User: The target is a bacterial YhcG N-terminal domain-containing protein.

Target sequence: MSDNPVSLVPAPEGYANWLGELKKRIHSAQQRAALAVNRELVLLYWQIGRDILQRQAEQGWGAKVIERLAHDLRTAFPEMKAFLAPT

Starting minibinder: HKTLEEAIREAQEVAEKLKAKGRRETGGKASEKEIEASLMKLMSLLAIKVMNKLKAKGIVLPEPTDSSLAIFLTGLVEEMKKQL

Structure prediction before any mutation:
């Protein structure tokens, strides 16, 4: 568990595996599409959002999981912190 | 209302602006691939935010039809613009 208990909830069950698969899907889509926004990439983002909504309903993933994801992404790209700032 | 094709064009324009911002903020030190990876991760986070906002408004998009994707992408573009 990499969370700071003061700021973030512990990772919910299955989160680490889900995040790992998300990163792989993003990476594969980027290599295939060269990050040109197209229907395939829009569908990927749609599916990501639908997946998290389903997990919110079925597994209790809430706003704190979103905060954890934002933290994990900013940690991976520290030079881009303003780019990933929450608001 | 916007078609999916129109929303994609707008998304492409905003994405290029976000990449330009990333190049400026890293002083040109980040590679193009690193900037693109950061943008994809940002867009993934924003996609989740958009879905939550649509759900809060009672908007249900059960199928990824072109119409549903256009509504979703229009919202995503608005979130992307806030990052500029």
């Amino acid at each position: 568990m990499s969370d700071n208990p003061v700021s973030l909830v512990p990772a919910p069950e299955g989160y680490a595996n889900w995040l790992g698969e998300l990163k792989k899907r993003i990476h594969s889509a980027q290599q295939r599409a060269a990050l040109a926004v197209n229907r395939e990439l829009v569908l990927l983002y749609w599916q990501i959002g639908r997946d998290i909504l389903q997990r919110q309903a079925e597994q209790g993933w809430g706003a704190k999981v979103i905060e954890r994801l934002a933290h994990d992404l900013r940690t991976a790209f520290p030079e881009m912190k303003a780019f990933l700032a929450p608001t | 209302h916007k078609t999916l094709e129109e929303a994609i064009r707008e998304a492409q324009e905003v994405a290029e602006k976000l990449k330009a911002k990333g190049r400026r903020e890293t002083g040109g030190k980040a590679s193009e691939k690193e900037i693109e990876a950061s943008l994809m991760k940002l867009m993934s986070l924003l996609a989740i935010k958009v879905m939550n906002k649509l759900k809060a408004k009672g908007i249900v998009l059960p199928e990824p039809t072109d119409s549903s994707l256009a509504i979703f992408l229009t919202g995503l573009v608005e979130e992307m613009k806030k990052q500029l």

Expert: All structures and effects discussed here are a model's predictions, plausible but not checked by experiment.

User: What does L69M do to the binder?

Expert: It leaves predicted affinity about the same. In the binder's third helix, Leu69 lies against the target's Arg39, Val42, Leu43 and Trp46, while methionine keeps only Val42 and Leu43. Covering that hydrophobic pair may be enough here. The starting design remains the template, the best design so far and the base for further edits.

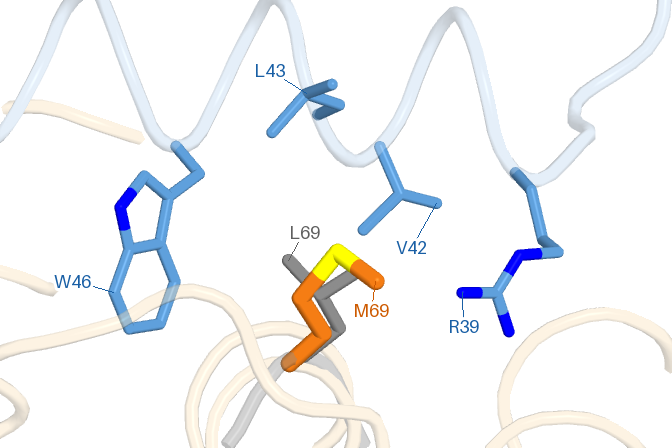
L69M, with the old side chain in gray, the new one in orange, and target residues Arg39, Val42, Leu43 and Trp46 in blue. Here and below, any dashes link polar atoms that lie close in one sampled model; the text counts only contacts that most of the models share.

User: How about L61H, L69Q and F72Y together?

Expert: This variant comes out behind in the prediction and is dropped. In the template, the backbone of loop residue Leu61 hydrogen-bonds to the target's Arg50, and binder residues Leu69 and Phe72 cover the target patch around Val42, Tyr45 and Trp46. The variant cannot be placed reliably, so its contacts are unknown. Added polarity may suit that greasy patch poorly, but no single edit can be blamed.

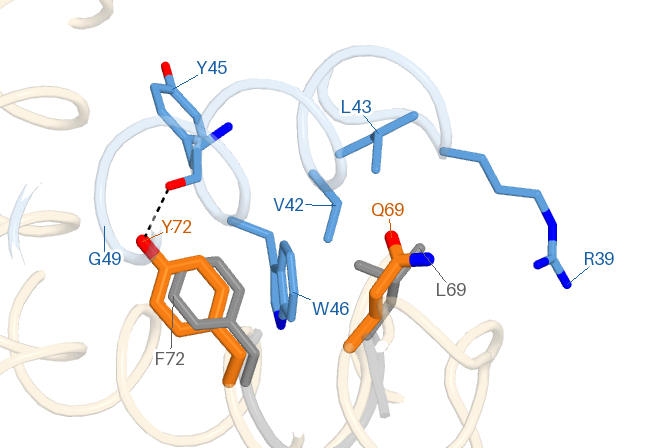
L69Q and F72Y near target residues Val42, Leu43, Tyr45 and Trp46.

User: What happens with L39A, L45Y and N52G?

Expert: Together they are predicted to diminish binding, so the template stands. All lie in the binder's second helix, where Leu39 meets the target's Phe83, Leu45 meets its Ala70, and Asn52 hydrogen-bonds to its Gln56. The variant's position on the target is uncertain. Lost hydrophobic surface, a bulky tyrosine and a helix-loosening glycine could each contribute.

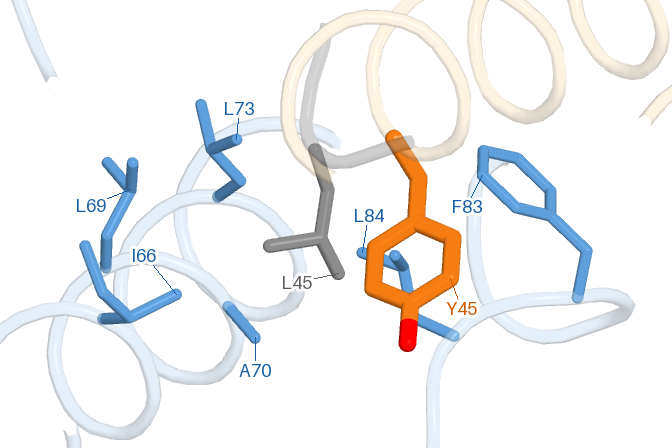
L45Y among target residues Ile66, Leu69, Ala70 and Leu73.

User: And K33L?

Expert: Predicted affinity is essentially unchanged, and the edit is not kept. Lys33, in the binder's second helix, only grazes the target's Gln31, and leucine likewise grazes its Gln30. Elsewhere, binder Met51 loses contact with target Arg50. The site is probably too peripheral for a hydrophobic side chain to bury much surface.

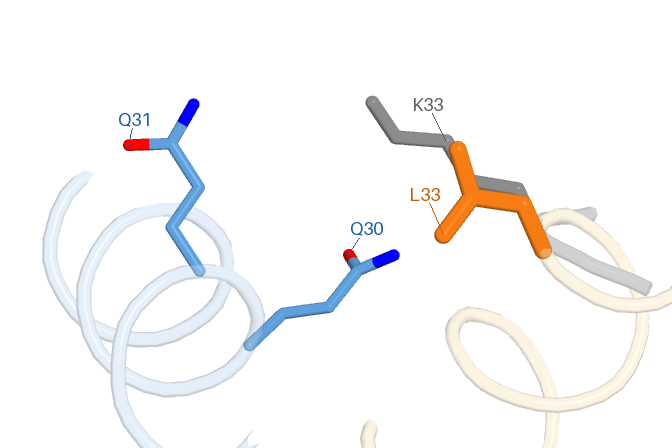
K33L beside target residues Gln30 and Gln31.

User: What does M51I do?

Expert: It is expected to reduce affinity, so methionine stays. From the binder's second helix, Met51 reaches across the target's Trp46, Gly49, Arg50 and Leu53. No dependable arrangement emerges with isoleucine. A flexible, unbranched chain may fit the space over the tiny Gly49 better than a shorter, branched one.

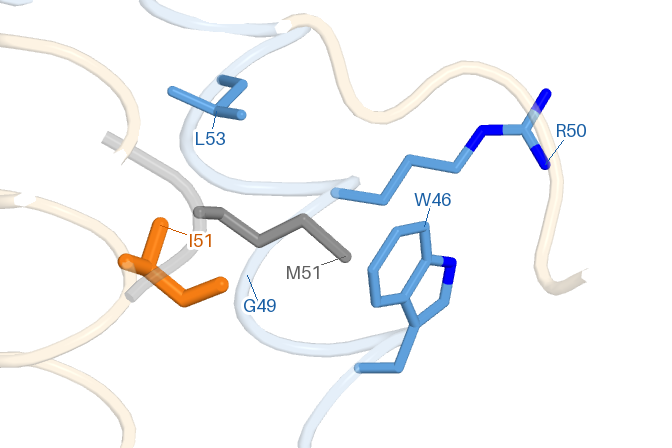
M51I with target residues Trp46, Gly49, Arg50 and Leu53.

User: How does P62R fare?

Expert: It comes out ahead in the prediction and becomes the template. This binder loop position hydrogen-bonds to the target's Arg50 through its backbone, whether it holds proline or arginine. The new side chain adds no evident interaction, so the contacts do not explain the gain.

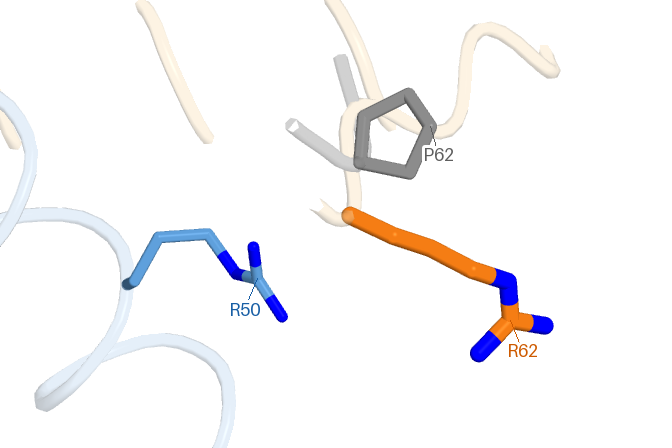
P62R next to the target's Arg50.

User: What about E25K, A47S and L73P?

Expert: Predicted affinity is much lower, and the variant is discarded. In the template, first-helix Glu25 just brushes the target's Ala82, second-helix Ala47 sits against its Tyr45, and third-helix Leu73 touches its Val42. The variant has no trustworthy placement. Proline could disrupt the third helix, and serine puts a hydroxyl at a close nonpolar contact, though the edits' effects cannot be separated.

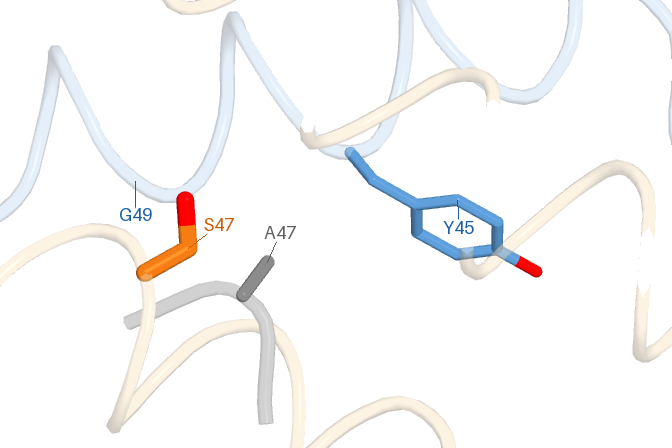
A47S, with the variant laid onto the earlier design's pose, near target residues Tyr45 and Gly49.

User: What is the result of M51L?

Expert: The edit is predicted to diminish binding and is left out. Leucine touches the same target residues as methionine: Trp46, Gly49, Arg50 and Leu53. However, binder Met40 loses target Ile26, binder Ile48 loses target Ile48, and the backbone of binder Leu61 loses its bond to target Arg50. Since isoleucine also falls behind, a branched side chain here may shift how the binder seats, despite being hydrophobic.

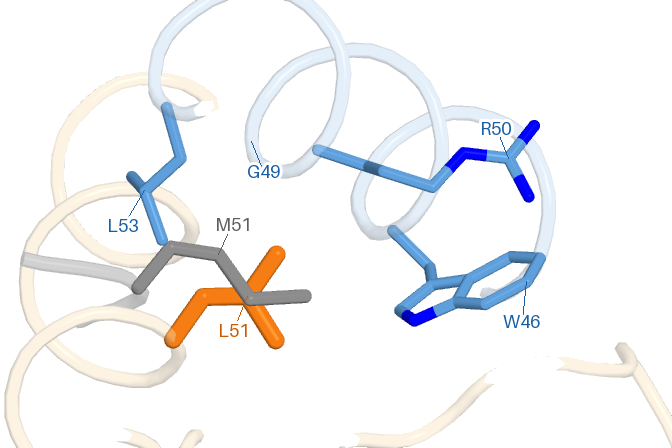
M51L amid the target's Trp46, Gly49, Arg50 and Leu53.

User: And M40K, K41A and S44A in one variant?

Expert: The combination is expected to enhance affinity and forms the new template. All are in the binder's second helix. Met40 lies against the target's Ile26, Ala29, Gln30 and Leu41. Lys40 instead hydrogen-bonds to the backbone of target Ala29, leans on target Leu35, and bonds through its own backbone to target Tyr45. Binder position 41 trades the target's Leu73 for its Phe77 and Met80, and Ala44 settles against target Tyr45, which serine only skims.

Farther away, binder Ile8 gains target Val37, and binder Lys21 touches target Phe83 and bonds to its backbone, while binder Leu76 loses target Tyr45. Small, helix-favoring alanines plausibly suit these nonpolar surfaces while lysine supplies a polar anchor, but the credit belongs to the set.

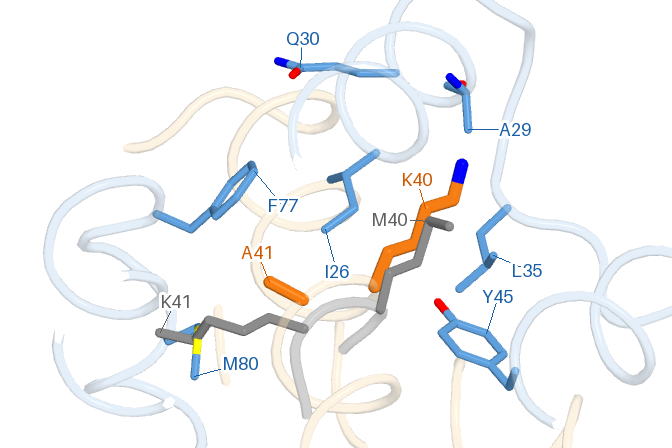
M40K and K41A with target residues Ala29, Leu35, Tyr45, Phe77 and Met80.

User: What does A47K do?

Expert: It comes out far behind in the prediction, so alanine is retained. The binder's Ala47 rests its methyl group on the target's Tyr45, and with lysine the model finds no convincing complex. There is probably too little room for a long side chain, and burying its charge would be costly.

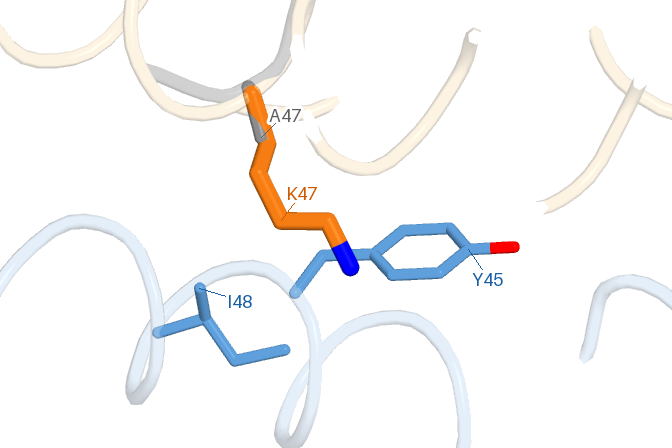
A47K beside target residues Tyr45 and Ile48.

User: How about N52Q?

Expert: The prediction is about level, and the template stays. The binder's Asn52 now only skirts the target's Leu53 and Gln56, and the longer glutamine adds just a faint touch on its Ile66. Target Met80 gains a backbone hydrogen bond from binder Ser38 and contact with binder Leu45, but loses binder Ala41. Neither amide seems to contribute much.

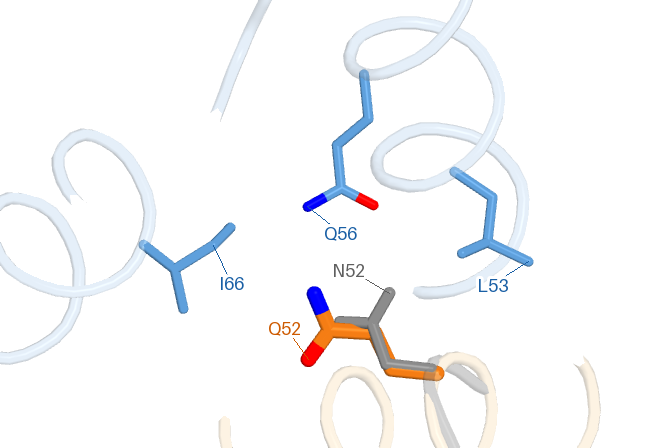
N52Q near target residues Leu53, Gln56 and Ile66.

User: And M43L?

Expert: No real change in affinity is expected, and the edit is not adopted. Both methionine and leucine at this position in the binder's second helix lie against the target's Tyr45. Unlike binder position 51, this site appears to accept either hydrophobic shape.

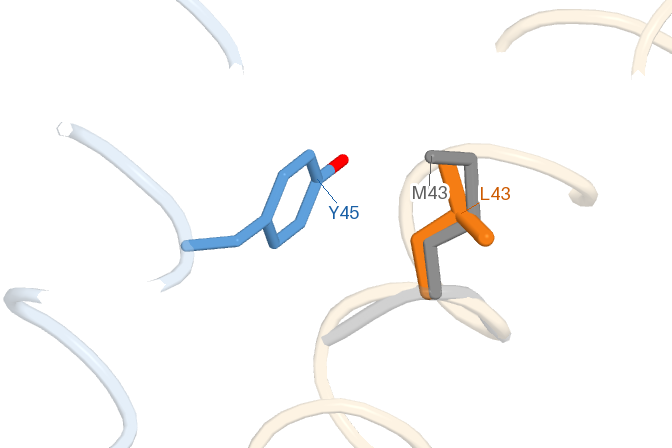
M43L with the target's Tyr45.

User: What happens with L61G?

Expert: Predicted binding holds steady, so the template is unchanged. The binder's Leu61 rests on target Trp46, whereas glycine hardly reaches the target's Trp46 or Arg50. Meanwhile binder Val60 picks up target Arg50, and binder Ser38 and Leu45 engage target Met80 as binder Ala41 releases it. These adjustments may offset the missing side chain.

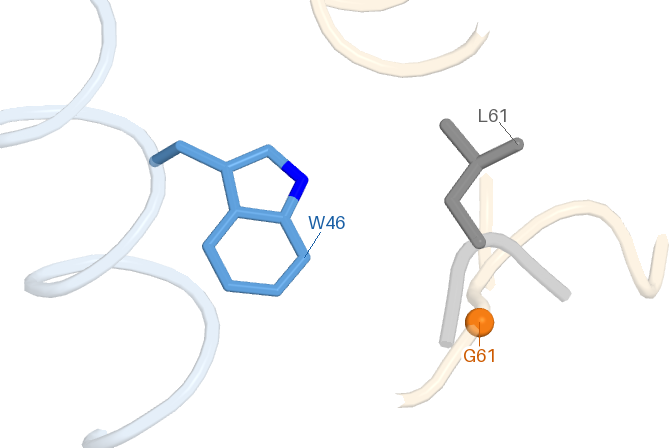
L61G next to the target's Trp46.

User: What about K19L?

Expert: It is predicted to boost binding and is carried into the template. In the binder's first helix, lysine and leucine alike make only glancing contact with the target's Leu35 and Phe83. Binder Ser38 and Leu45 again gain target Met80 while binder Ala41 loses it, but that shift also appears in neutral variants, so the contacts do not account for the result. Leucine may simply be more comfortable than a charge beside this hydrophobic patch.

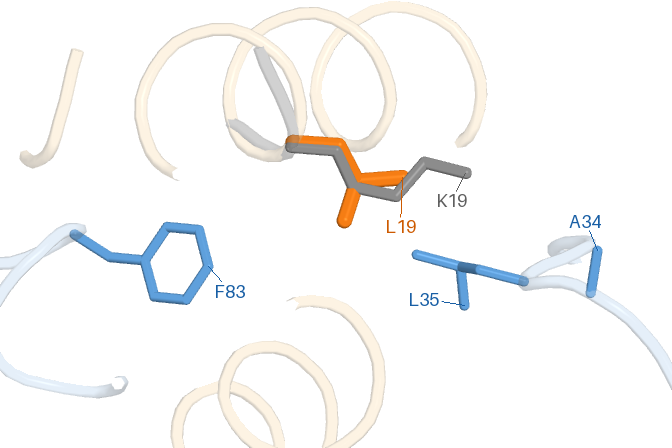
K19L near target residues Ala34, Leu35 and Phe83.

User: What does the reversal R62P do?

Expert: It ties with the template in the prediction, and arginine stays. Either loop residue only brushes the target's Trp46 and Arg50. Binder Glu36 and Lys40 gain packing with target Leu35 and Ala29, respectively, while binder Leu61 and Ser68 lose target Trp46. Arginine's earlier advantage may therefore depend on the surrounding sequence.

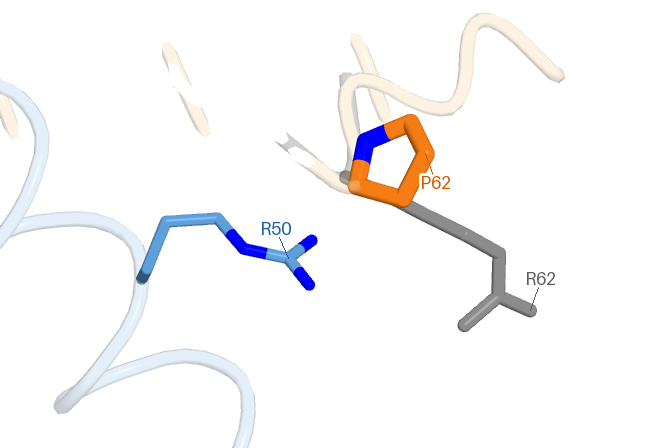
R62P beside the target's Arg50.

User: How does I8Q fare?

Expert: Expected affinity is much the same, so isoleucine remains. Ile8, in the binder's first helix, lies against the target's Val37 and Asn38, while glutamine hydrogen-bonds to the Val37 backbone. Binder Gln12 loses its packing with target Val37, binder Leu61 and Ser68 leave target Trp46, and the Leu61 backbone bonds to target Arg50. This looks like an even trade of packing for hydrogen bonding.

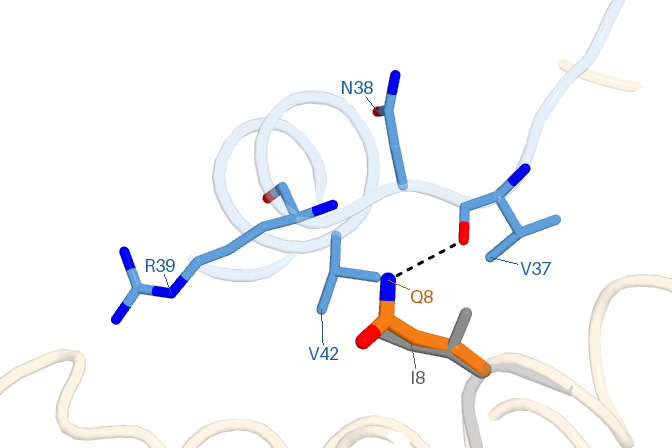
I8Q with target residues Val37, Asn38, Arg39 and Val42.

User: What about L61G on the template that now carries Leu19?

Expert: It is again neutral in the prediction and is not kept. Glycine gives up leucine's packing against the target's Trp46, which binder Ser68 also loses, while binder Lys55 and Val60 gain target Leu53. Neighboring residues seem able to compensate in this loop.

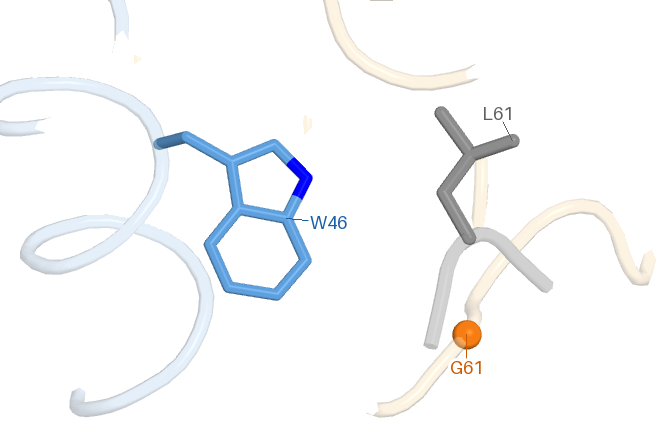
L61G and the target's Trp46.

User: And I8Q, E34K and L61G combined?

Expert: Predicted affinity barely moves, leaving the template in place. Binder Gln8 again swaps packing for a bond to the backbone of target Val37, and binder Gly61 gives up target Trp46. In the binder's second helix, Glu34 sits near the like-charged target Glu79, and lysine lies against that residue instead. Elsewhere, binder Lys55 gains target Leu53, the backbone of binder Arg62 bonds to target Arg50, and binder Gln12 loses packing with target Val37. Removing the repulsion may matter little if water screens it, or the other edits may mask a benefit.

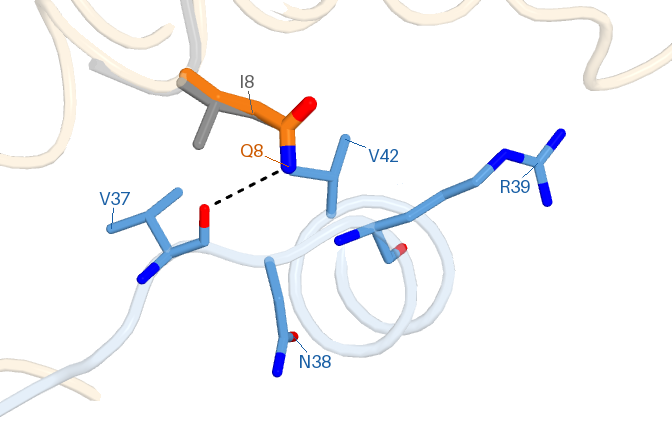
I8Q near the target's Val37, Asn38, Arg39 and Val42.

User: Which design is best overall?

Expert: The template carrying K19L, M40K, K41A, S44A and P62R. It comes out far ahead of the starting design in the prediction, and its interface is modelled with confidence.

Final sequence: HKTLEEAIREAQEVAEKLLAKGRRETGGKASEKEIEASLKALMALLAIKVMNKLKAKGIVLREPTDSSLAIFLTGLVEEMKKQL

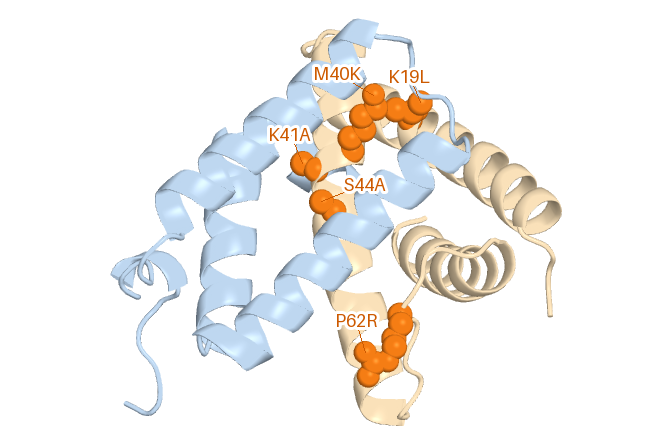
The whole final complex, with the target in pale blue, the binder in pale orange, and side chains that differ from the start as orange spheres.

User: What does this target want from a binder?

Expert: The predictions favor a largely hydrophobic second helix with carefully sized side chains. Binder Ala44 and Ala47 fit closely against the target's Tyr45, with methionine or leucine alongside at position 43. Binder Met51 is preferred over isoleucine or leucine across the target's Trp46, Gly49 and Leu53. Binder Leu39, Leu42, Leu45 and Ile48 cover a nonpolar surface that includes target Phe83, Met80 and Ile66. Lys40, bonding to the target's backbone, is favored as a set with Ala41 and Ala44.

On the flanks, the favored design sets binder Leu69, Phe72 and Leu73 on the patch around target Val42 and Trp46, with methionine tolerated at 69. It keeps a salt bridge from binder Asp66 to target Arg39, and has leucine rather than lysine at binder position 19. Binder positions 8, 33, 34 and 61 accept the substitutions in the neutral variants, as does 52 with glutamine, while Arg62 helps in only one background.

The predictions argue most directly against lysine at binder position 47 and branched side chains at 51. Less certainly, because those edits come in groups, they also discourage making the hydrophobic contacts polar, resizing the second helix's leucines, and putting proline or glycine into the interface helices.